Designing a minibinder against a cupin domain

The starting design is a 66-residue minibinder with three helices. It sits against the strands and neighbouring loops of its target, an (S)-ureidoglycine aminohydrolase cupin domain-containing protein from Gammaproteobacteria.

Target sequence: MLPAKISKEEAMGVIFQRDDVTAKTHPDGHKTESVATMSSSDGKFHSGMYRSGKTRIDISKPYGVNEFMYFVSGSVTLTSSDGSAMTINTGEAVTMPKEWTGVWETDGYEKIWVIYSDE

Starting binder: NKELEEYLNKIETMHLVGGPIYLYLVEKLAKKYGEKAEEIYRILKEARQGKISAEEMAEKMLELLQ

This is the structural model for those sequences.
Amino acid sequence: MLPAKISKEEAMGVIFQRDDVTAKTHPDGHKTESVATMSSSDGKFHSGMYRSGKTRIDISKPYGVNEFMYFVSGSVTLTSSDGSAMTINTGEAVTMPKEWTGVWETDGYEKIWVIYSDE
Amino acid sequence: NKELEEYLNKIETMHLVGGPIYLYLVEKLAKKYGEKAEEIYRILKEARQGKISAEEMAEKMLELLQ
């Protein structure tokens, strides 16, 4: 297994032109695209890029993974179940704990992400 | 089966907001329940096309596997 680079052009959005990008259409009509740059051999450590259209999602069950996210465009507002809220803007990062519940709300974004999953 | 429910909840949430880890999680599920793999992937396909919600996907998989 070799190092996996995200080039400058890829980070600006070109990565989403790759043949291995996976796309989804959600029932509310918004679209998301994802691509992995690495999945570790034990399956616990993953990295890649993701983009999302406008959406509002209630995450009522634990997030389930620990995730580092760096936003290369757009933003997300996270309203935790205790009522506290934060907005993560372009050029900012957030670390998401697997225990988190709350509301995920955005007009759209692109992120670089790293996920650790114990399973 | 509480472990199965927790695993499927992870798939649900990652389908909504995560990167492609949900595909990896579904692949592991399909390997574990090999005789049901075709139906697992059919349910996933419907969710990826927006025909069912991520919650409905997780519920259908739970009903199938318990």

The binder's first helix lays T13, M14, L16 and V17 against a hydrophobic patch formed by target I57, I59, Y63, V65 and W104. Its second helix meets the strands around target S34, H46 and I115, while the end of its third helix and the following loop hydrogen-bond to the backbone of target T25.

All structures and binding effects here are computed, and none is measured. Each step makes one or more replacements in the incumbent, the best binder so far, and is judged against it.

1. Is predicted binding lower or higher after G19H? Lower. The binder's loop glycine only grazes target S34, Y50, W113 and I115. Histidine hydrogen-bonds to target E67 and rests against W113 and I115, but contacts along the first helix rearrange, and binder V17 loses target Y63. Making room for the ring may cost more than its contacts return. The starting design remains the incumbent.

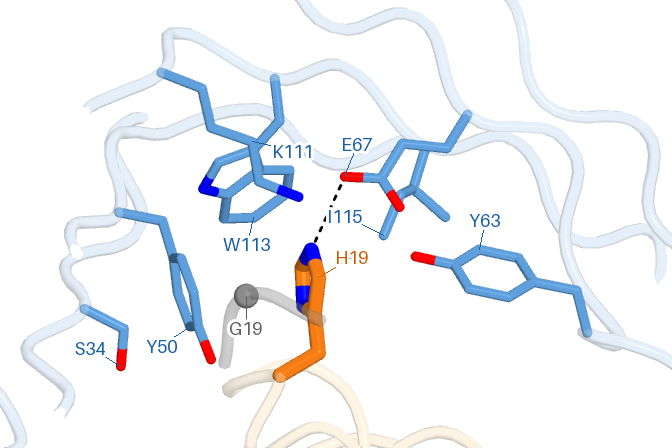
G19H, with the old side chain in gray, the new one in orange, and target S34, Y50, Y63, E67, K111, W113 and I115 in blue. Each close-up shows one of several predicted models, with close polar atoms joined by dashes; the text counts only contacts that most of the models share.

2. Is R48E expected to increase affinity? Yes, an increase is expected. Both residues, in the third helix, lie against target K24 and share a backbone hydrogen bond with target T25. With the contacts unchanged, charge is the likely explanation: a negative glutamate suits the neighbouring lysine better than a positive arginine does. R48E is carried forward.

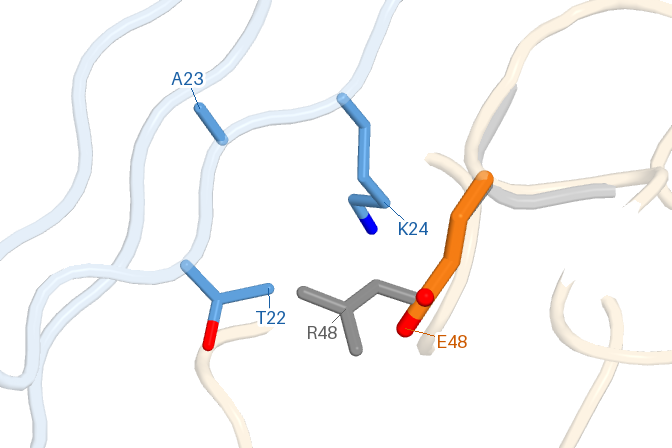
R48E beside target T22, A23 and K24.

3. Does L16S leave computed binding increased, decreased or unchanged? Decreased. Serine still touches target I57 from the first helix, but the backbone hydrogen bond to target Y50 is gone. A small polar side chain is probably also a poorer partner for isoleucine, and leucine stays.

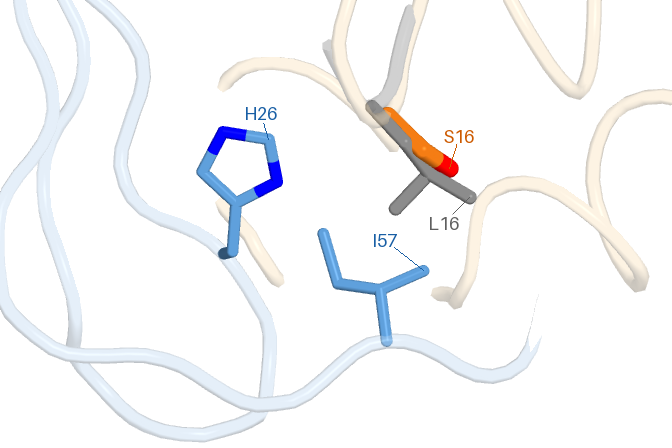
L16S with target H26 and I57.

4. Would H15F+I21F help or hurt the modelled interaction? It would help. In the first helix, F15 keeps histidine's packing and backbone hydrogen bond with target K24 and also reaches target H26. In the second, F21 adds target V65 and S117 to isoleucine's contacts with H46 and I115. Broader packing plausibly explains the gain, though this step cannot divide the credit. Both replacements join the incumbent.

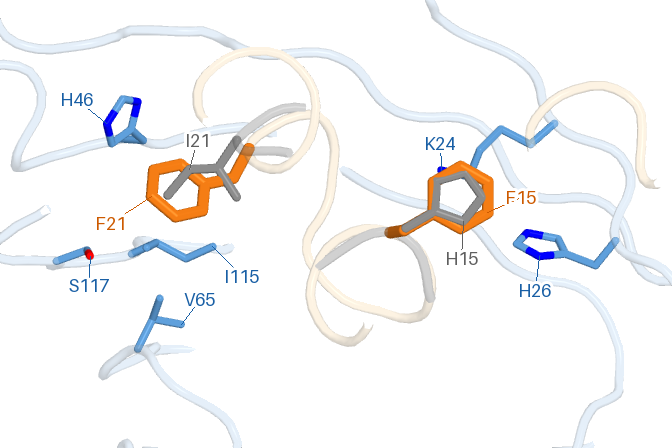
H15F+I21F among target K24, H26, H46, V65, I115 and S117.

5. Is the N9E+V17I variant predicted to bind more strongly? No, it is predicted to bind far more weakly. In the first helix, E9 stays against target K61 but lacks asparagine's hydrogen bond to it. I17 adds target I59 to valine's contacts with Y63 and W104, yet loses the backbone hydrogen bond to target K111. Binder K10 also parts from target V65. Either replacement could be responsible, and neither is kept.

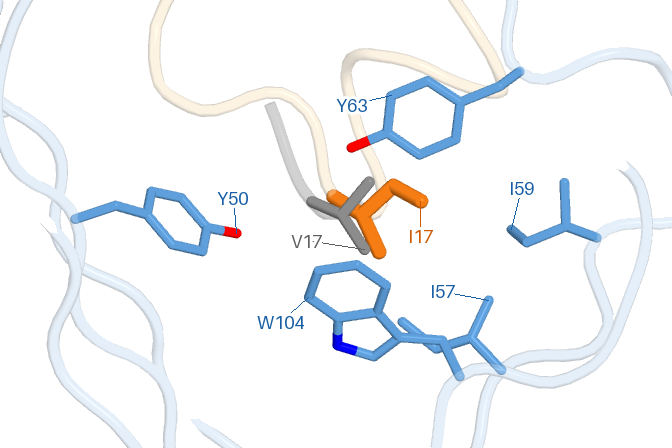
V17I with target Y50, I57, I59, Y63 and W104.

6. How does F21Y fare against the incumbent? It is predicted to fare worse. The ring still lies against target H46, V65 and I115, while a hydrogen bond replaces the packing against target S117. Burying a hydroxyl means stripping water from it, and the new bond may not repay that cost in such hydrophobic surroundings.

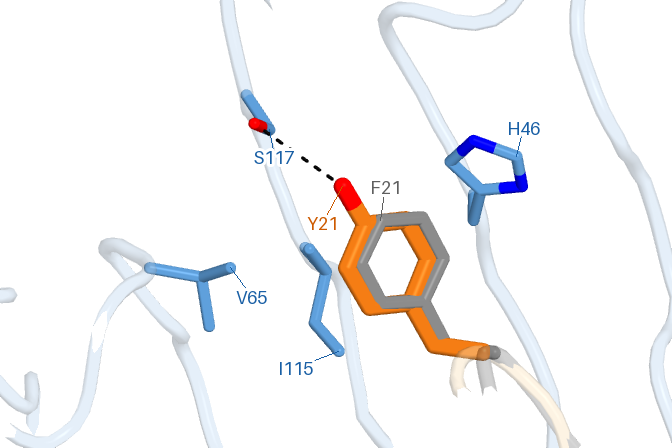
F21Y with target H46, V65, I115 and S117.

7. Is modelled binding lower or higher after V17F? Lower. Phenylalanine keeps valine's contacts with target Y63, W104 and K111 and extends to I57 and I59. Binder T13, however, loses its own contact with target I59, which suggests that the ring crowds an already well-filled patch.

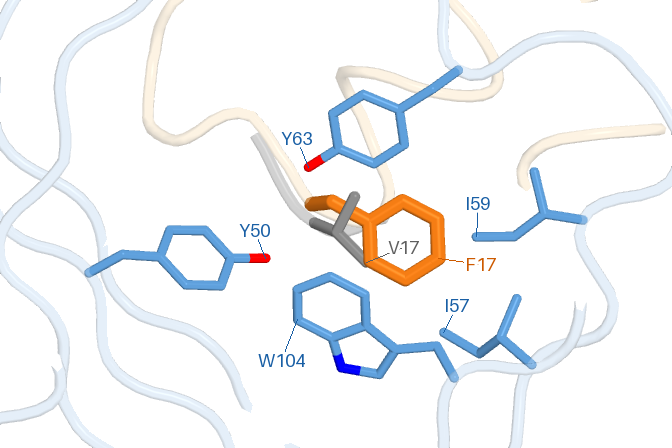
V17F among target Y50, I57, I59, Y63 and W104.

8. Should L23R be expected to raise affinity? No, a decrease is expected. Arginine rests on target T22 from the second helix, as leucine does, but binder E48 loses its backbone hydrogen bond with target T25. The long, charged side chain may disturb the fit along this strand, which also carries the positive target K24.

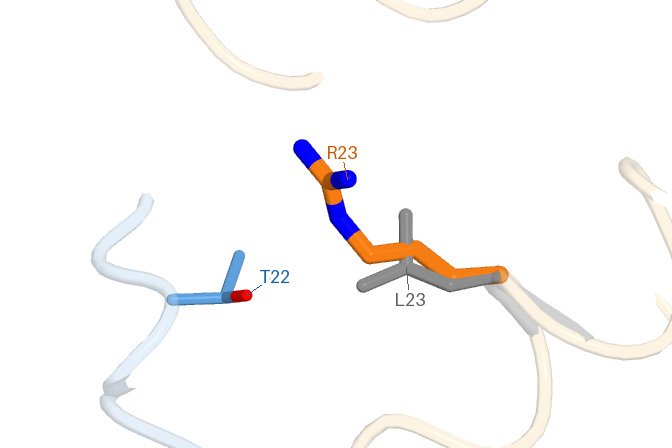
L23R beside target T22.

9. With G50Y, is predicted binding increased, decreased or unchanged? Greatly decreased. The binder's loop glycine pairs its backbone with target T25, and tyrosine trades that bond for packing against target H26 and P27. Contacts also change along the first helix, where some form but binder N9 and F15 lose hydrogen bonds to target K61 and K24, respectively. Glycine may allow a backbone shape that tyrosine cannot easily adopt.

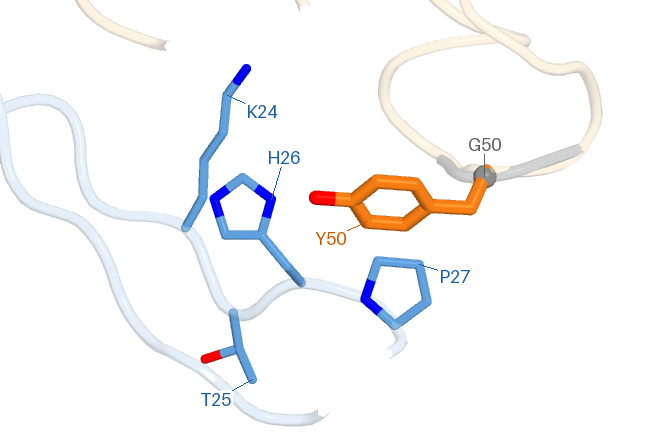
G50Y near target K24, T25, H26 and P27, with the old binder laid onto the new pose.

10. Would G19Y+E48Y help or hurt? It is predicted to hurt badly. Y19 fits against target Y50, E67, K111 and I115, hydrogen-bonding to both charged residues. Y48 gives up glutamate's contacts with target K24 and T25 and merely brushes A23. The binder shifts, and its F15 no longer packs against target K24. The new contacts apparently fail to offset the disturbance, though the blame cannot be assigned to one replacement.

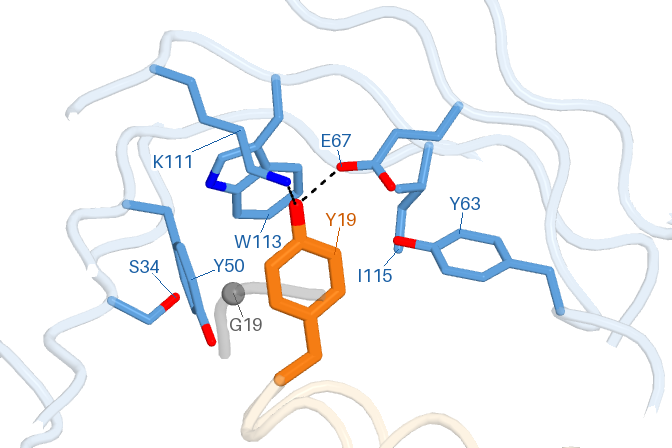
G19Y among target S34, Y50, Y63, E67, K111, W113 and I115.

11. Is the F15M variant predicted to bind more tightly? No, its computed binding is far weaker. Methionine only skims target K24, H26 and Y50, losing the ring's packing and the backbone hydrogen bond to K24. The bond between binder E48 and target T25 goes too. A rigid, flat ring seems to brace this region better than a flexible chain.

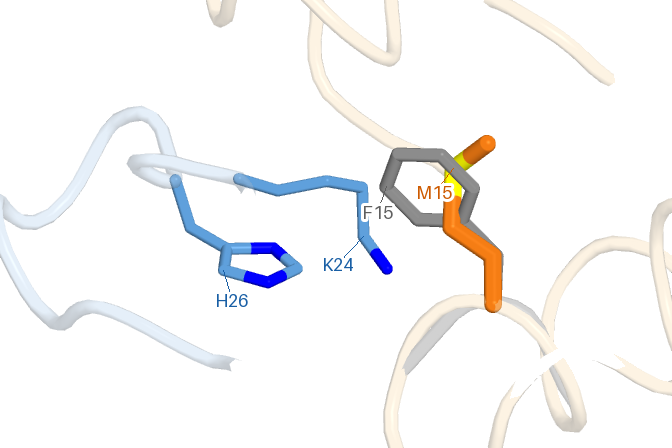
F15M beside target K24 and H26.

12. How does F21V compare with the incumbent? It fares about equally in the prediction. Valine keeps target H46 and I115, drops V65 and S117, and picks up W113, while binder E48 loses its backbone bond with target T25. A smaller hydrophobic residue appears sufficient, hinting that H15F mattered more in step 4. The incumbent keeps F21.

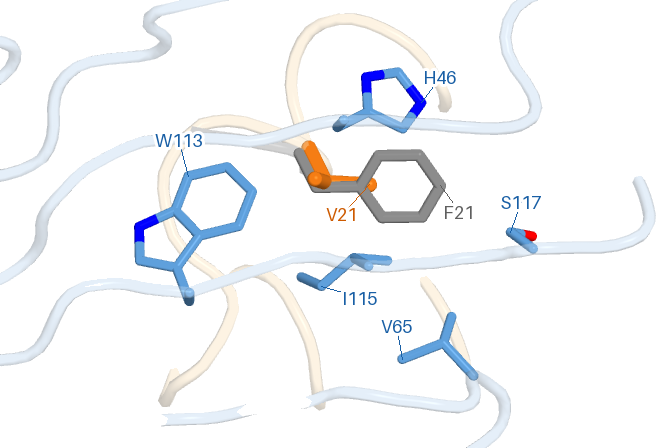
F21V with target H46, V65, W113, I115 and S117.

13. Is computed binding lower or higher after G19S+F21V? Far lower. S19 scarcely reaches target I115, and V21 holds only target H46 and I115. The binder shifts, gaining some first-helix contacts, but its F15 loses both packing and hydrogen bonding with target K24. Since F21V alone makes little difference, suspicion falls on the serine or on the combination.

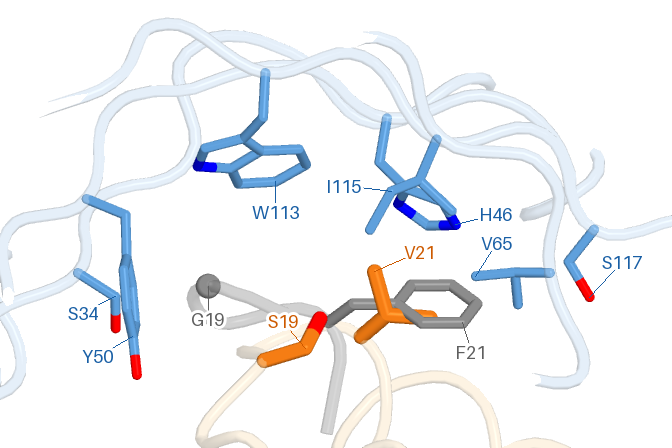
G19S+F21V among target S34, H46, Y50, V65, W113, I115 and S117.

14. Is P20D expected to increase affinity? Yes, a gain is expected. Proline, at the start of the second helix, lies on target S34, V35, A36 and W113. Aspartate gives up W113, keeps the other three, and hydrogen-bonds to S34 and the backbone of A36. It probably succeeds by satisfying polar groups that proline's side chain cannot. P20D is carried forward.

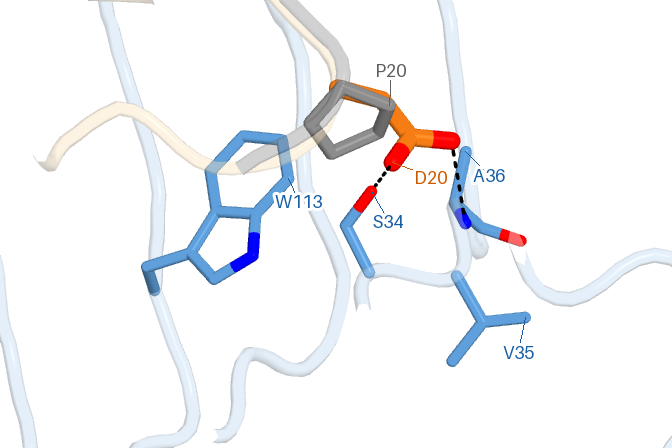
P20D with target S34, V35, A36 and W113.

15. Does K28N leave predicted binding increased, decreased or unchanged? Essentially unchanged. Lysine reaches from the second helix to hydrogen-bond with the backbone of target E119, whereas the shorter asparagine hardly makes contact. That bond, at the very end of the target chain, seems to contribute little. The incumbent retains K28.

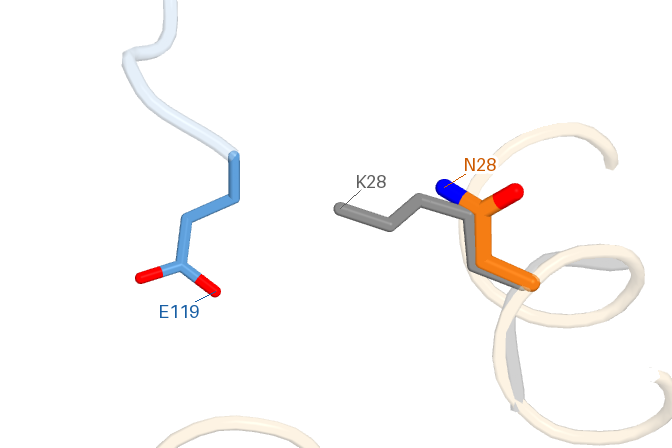
K28N beside target E119.

16. Would D20V help or hurt the modelled interaction? It would hurt. Valine sits against target S34, A36 and W113, much as proline does, but makes neither of aspartate's hydrogen bonds. This supports the inference that polar bonding is worth more here than contact with the tryptophan.

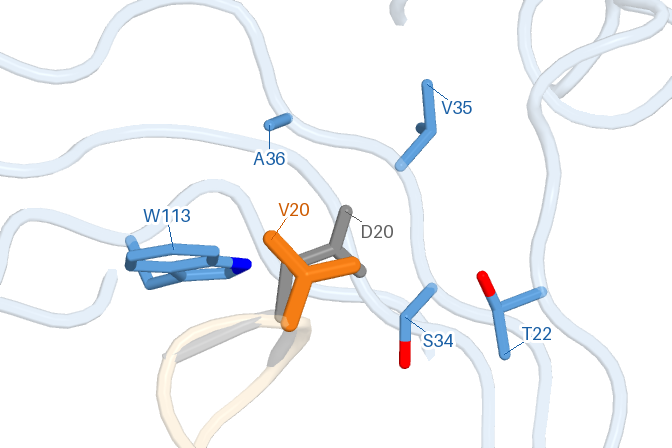
D20V with target T22, S34, V35, A36 and W113.

17. Is the V17P variant predicted to bind more strongly? No, it comes out far worse. The binder cannot be placed reliably, so the new contacts are unknown. Valine nestles against target Y63 and W104 and bonds through its backbone to target K111. Proline, with a constrained ring and no amide hydrogen, may distort the end of the helix that presents those contacts.

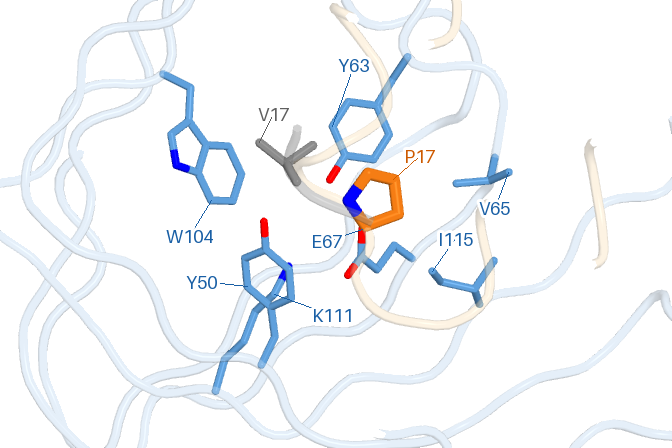
V17P with target Y50, Y63, V65, E67, W104, K111 and I115.

18. How does Q49F fare beside the incumbent? It is predicted to fare about equally. Glutamine and phenylalanine both make only glancing contact with target T25 from the third helix, so the ring apparently finds nothing useful to cover. Q49 stays.

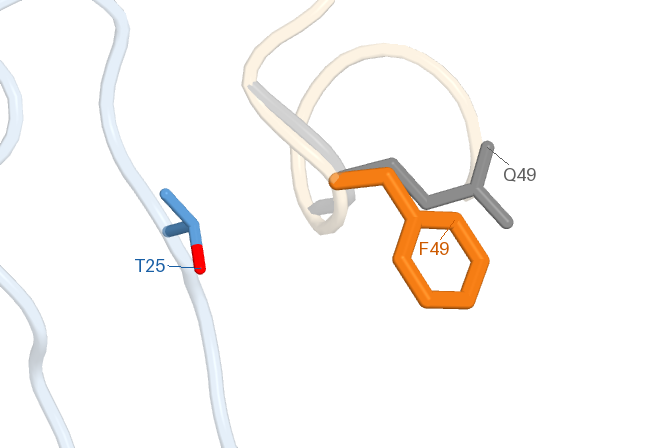
Q49F near target T25.

19. Is predicted binding lower or higher after G19S alone? Lower. Serine presses against target W113, where glycine only skirts target K24, S34, Y50 and W113. As with histidine and tyrosine, added contact brings no benefit. The turn between the first two helices may need glycine's small size or its backbone freedom.

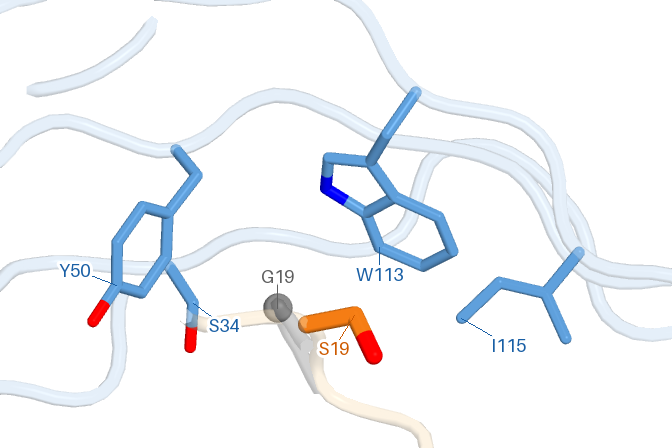
G19S with target S34, Y50, W113 and I115.

The best design overall carries H15F+P20D+I21F+R48E. It is predicted to be a far better binder than the starting design, and its interface is modelled with confidence.

Final binder: NKELEEYLNKIETMFLVGGDFYLYLVEKLAKKYGEKAEEIYRILKEAEQGKISAEEMAEKMLELLQ

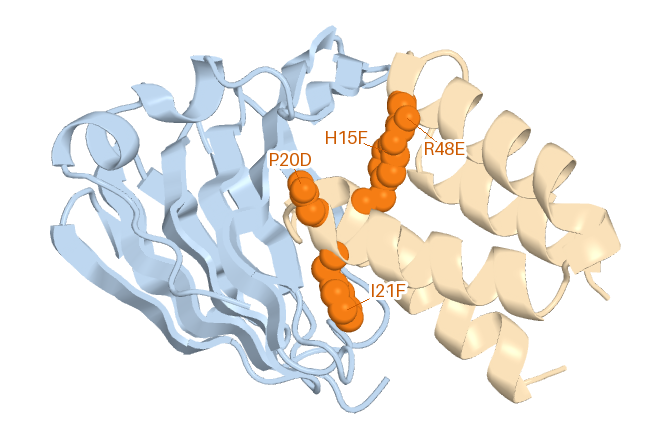
The whole final complex, with the target in pale blue, the binder in pale orange, and side chains that differ from the start as orange spheres.

What does this target want from a binder? Along the strand holding target K24, T25 and H26, the predictions favor an aromatic ring at binder position 15, a negative charge at 48 and glycine at 50, with their backbone hydrogen bonds intact. On the hydrophobic patch around target I57, Y63 and W104, they favor leucine at binder position 16 and a compact valine at 17. In the second helix, they favor aspartate at 20 to bond with target S34 and A36, a nonpolar residue such as phenylalanine or valine at 21 to cover target H46 and I115, and leucine over arginine at 23. Binder positions 28 and 49 tolerate the replacements tried.

The predictions argue against giving binder glycines 19 and 50 a side chain, putting extra bulk or proline at 17, or adding a hydroxyl to the ring at 21. Several of those changes create new contacts and still lose, so any added contact should be weighed against what it displaces elsewhere in the interface.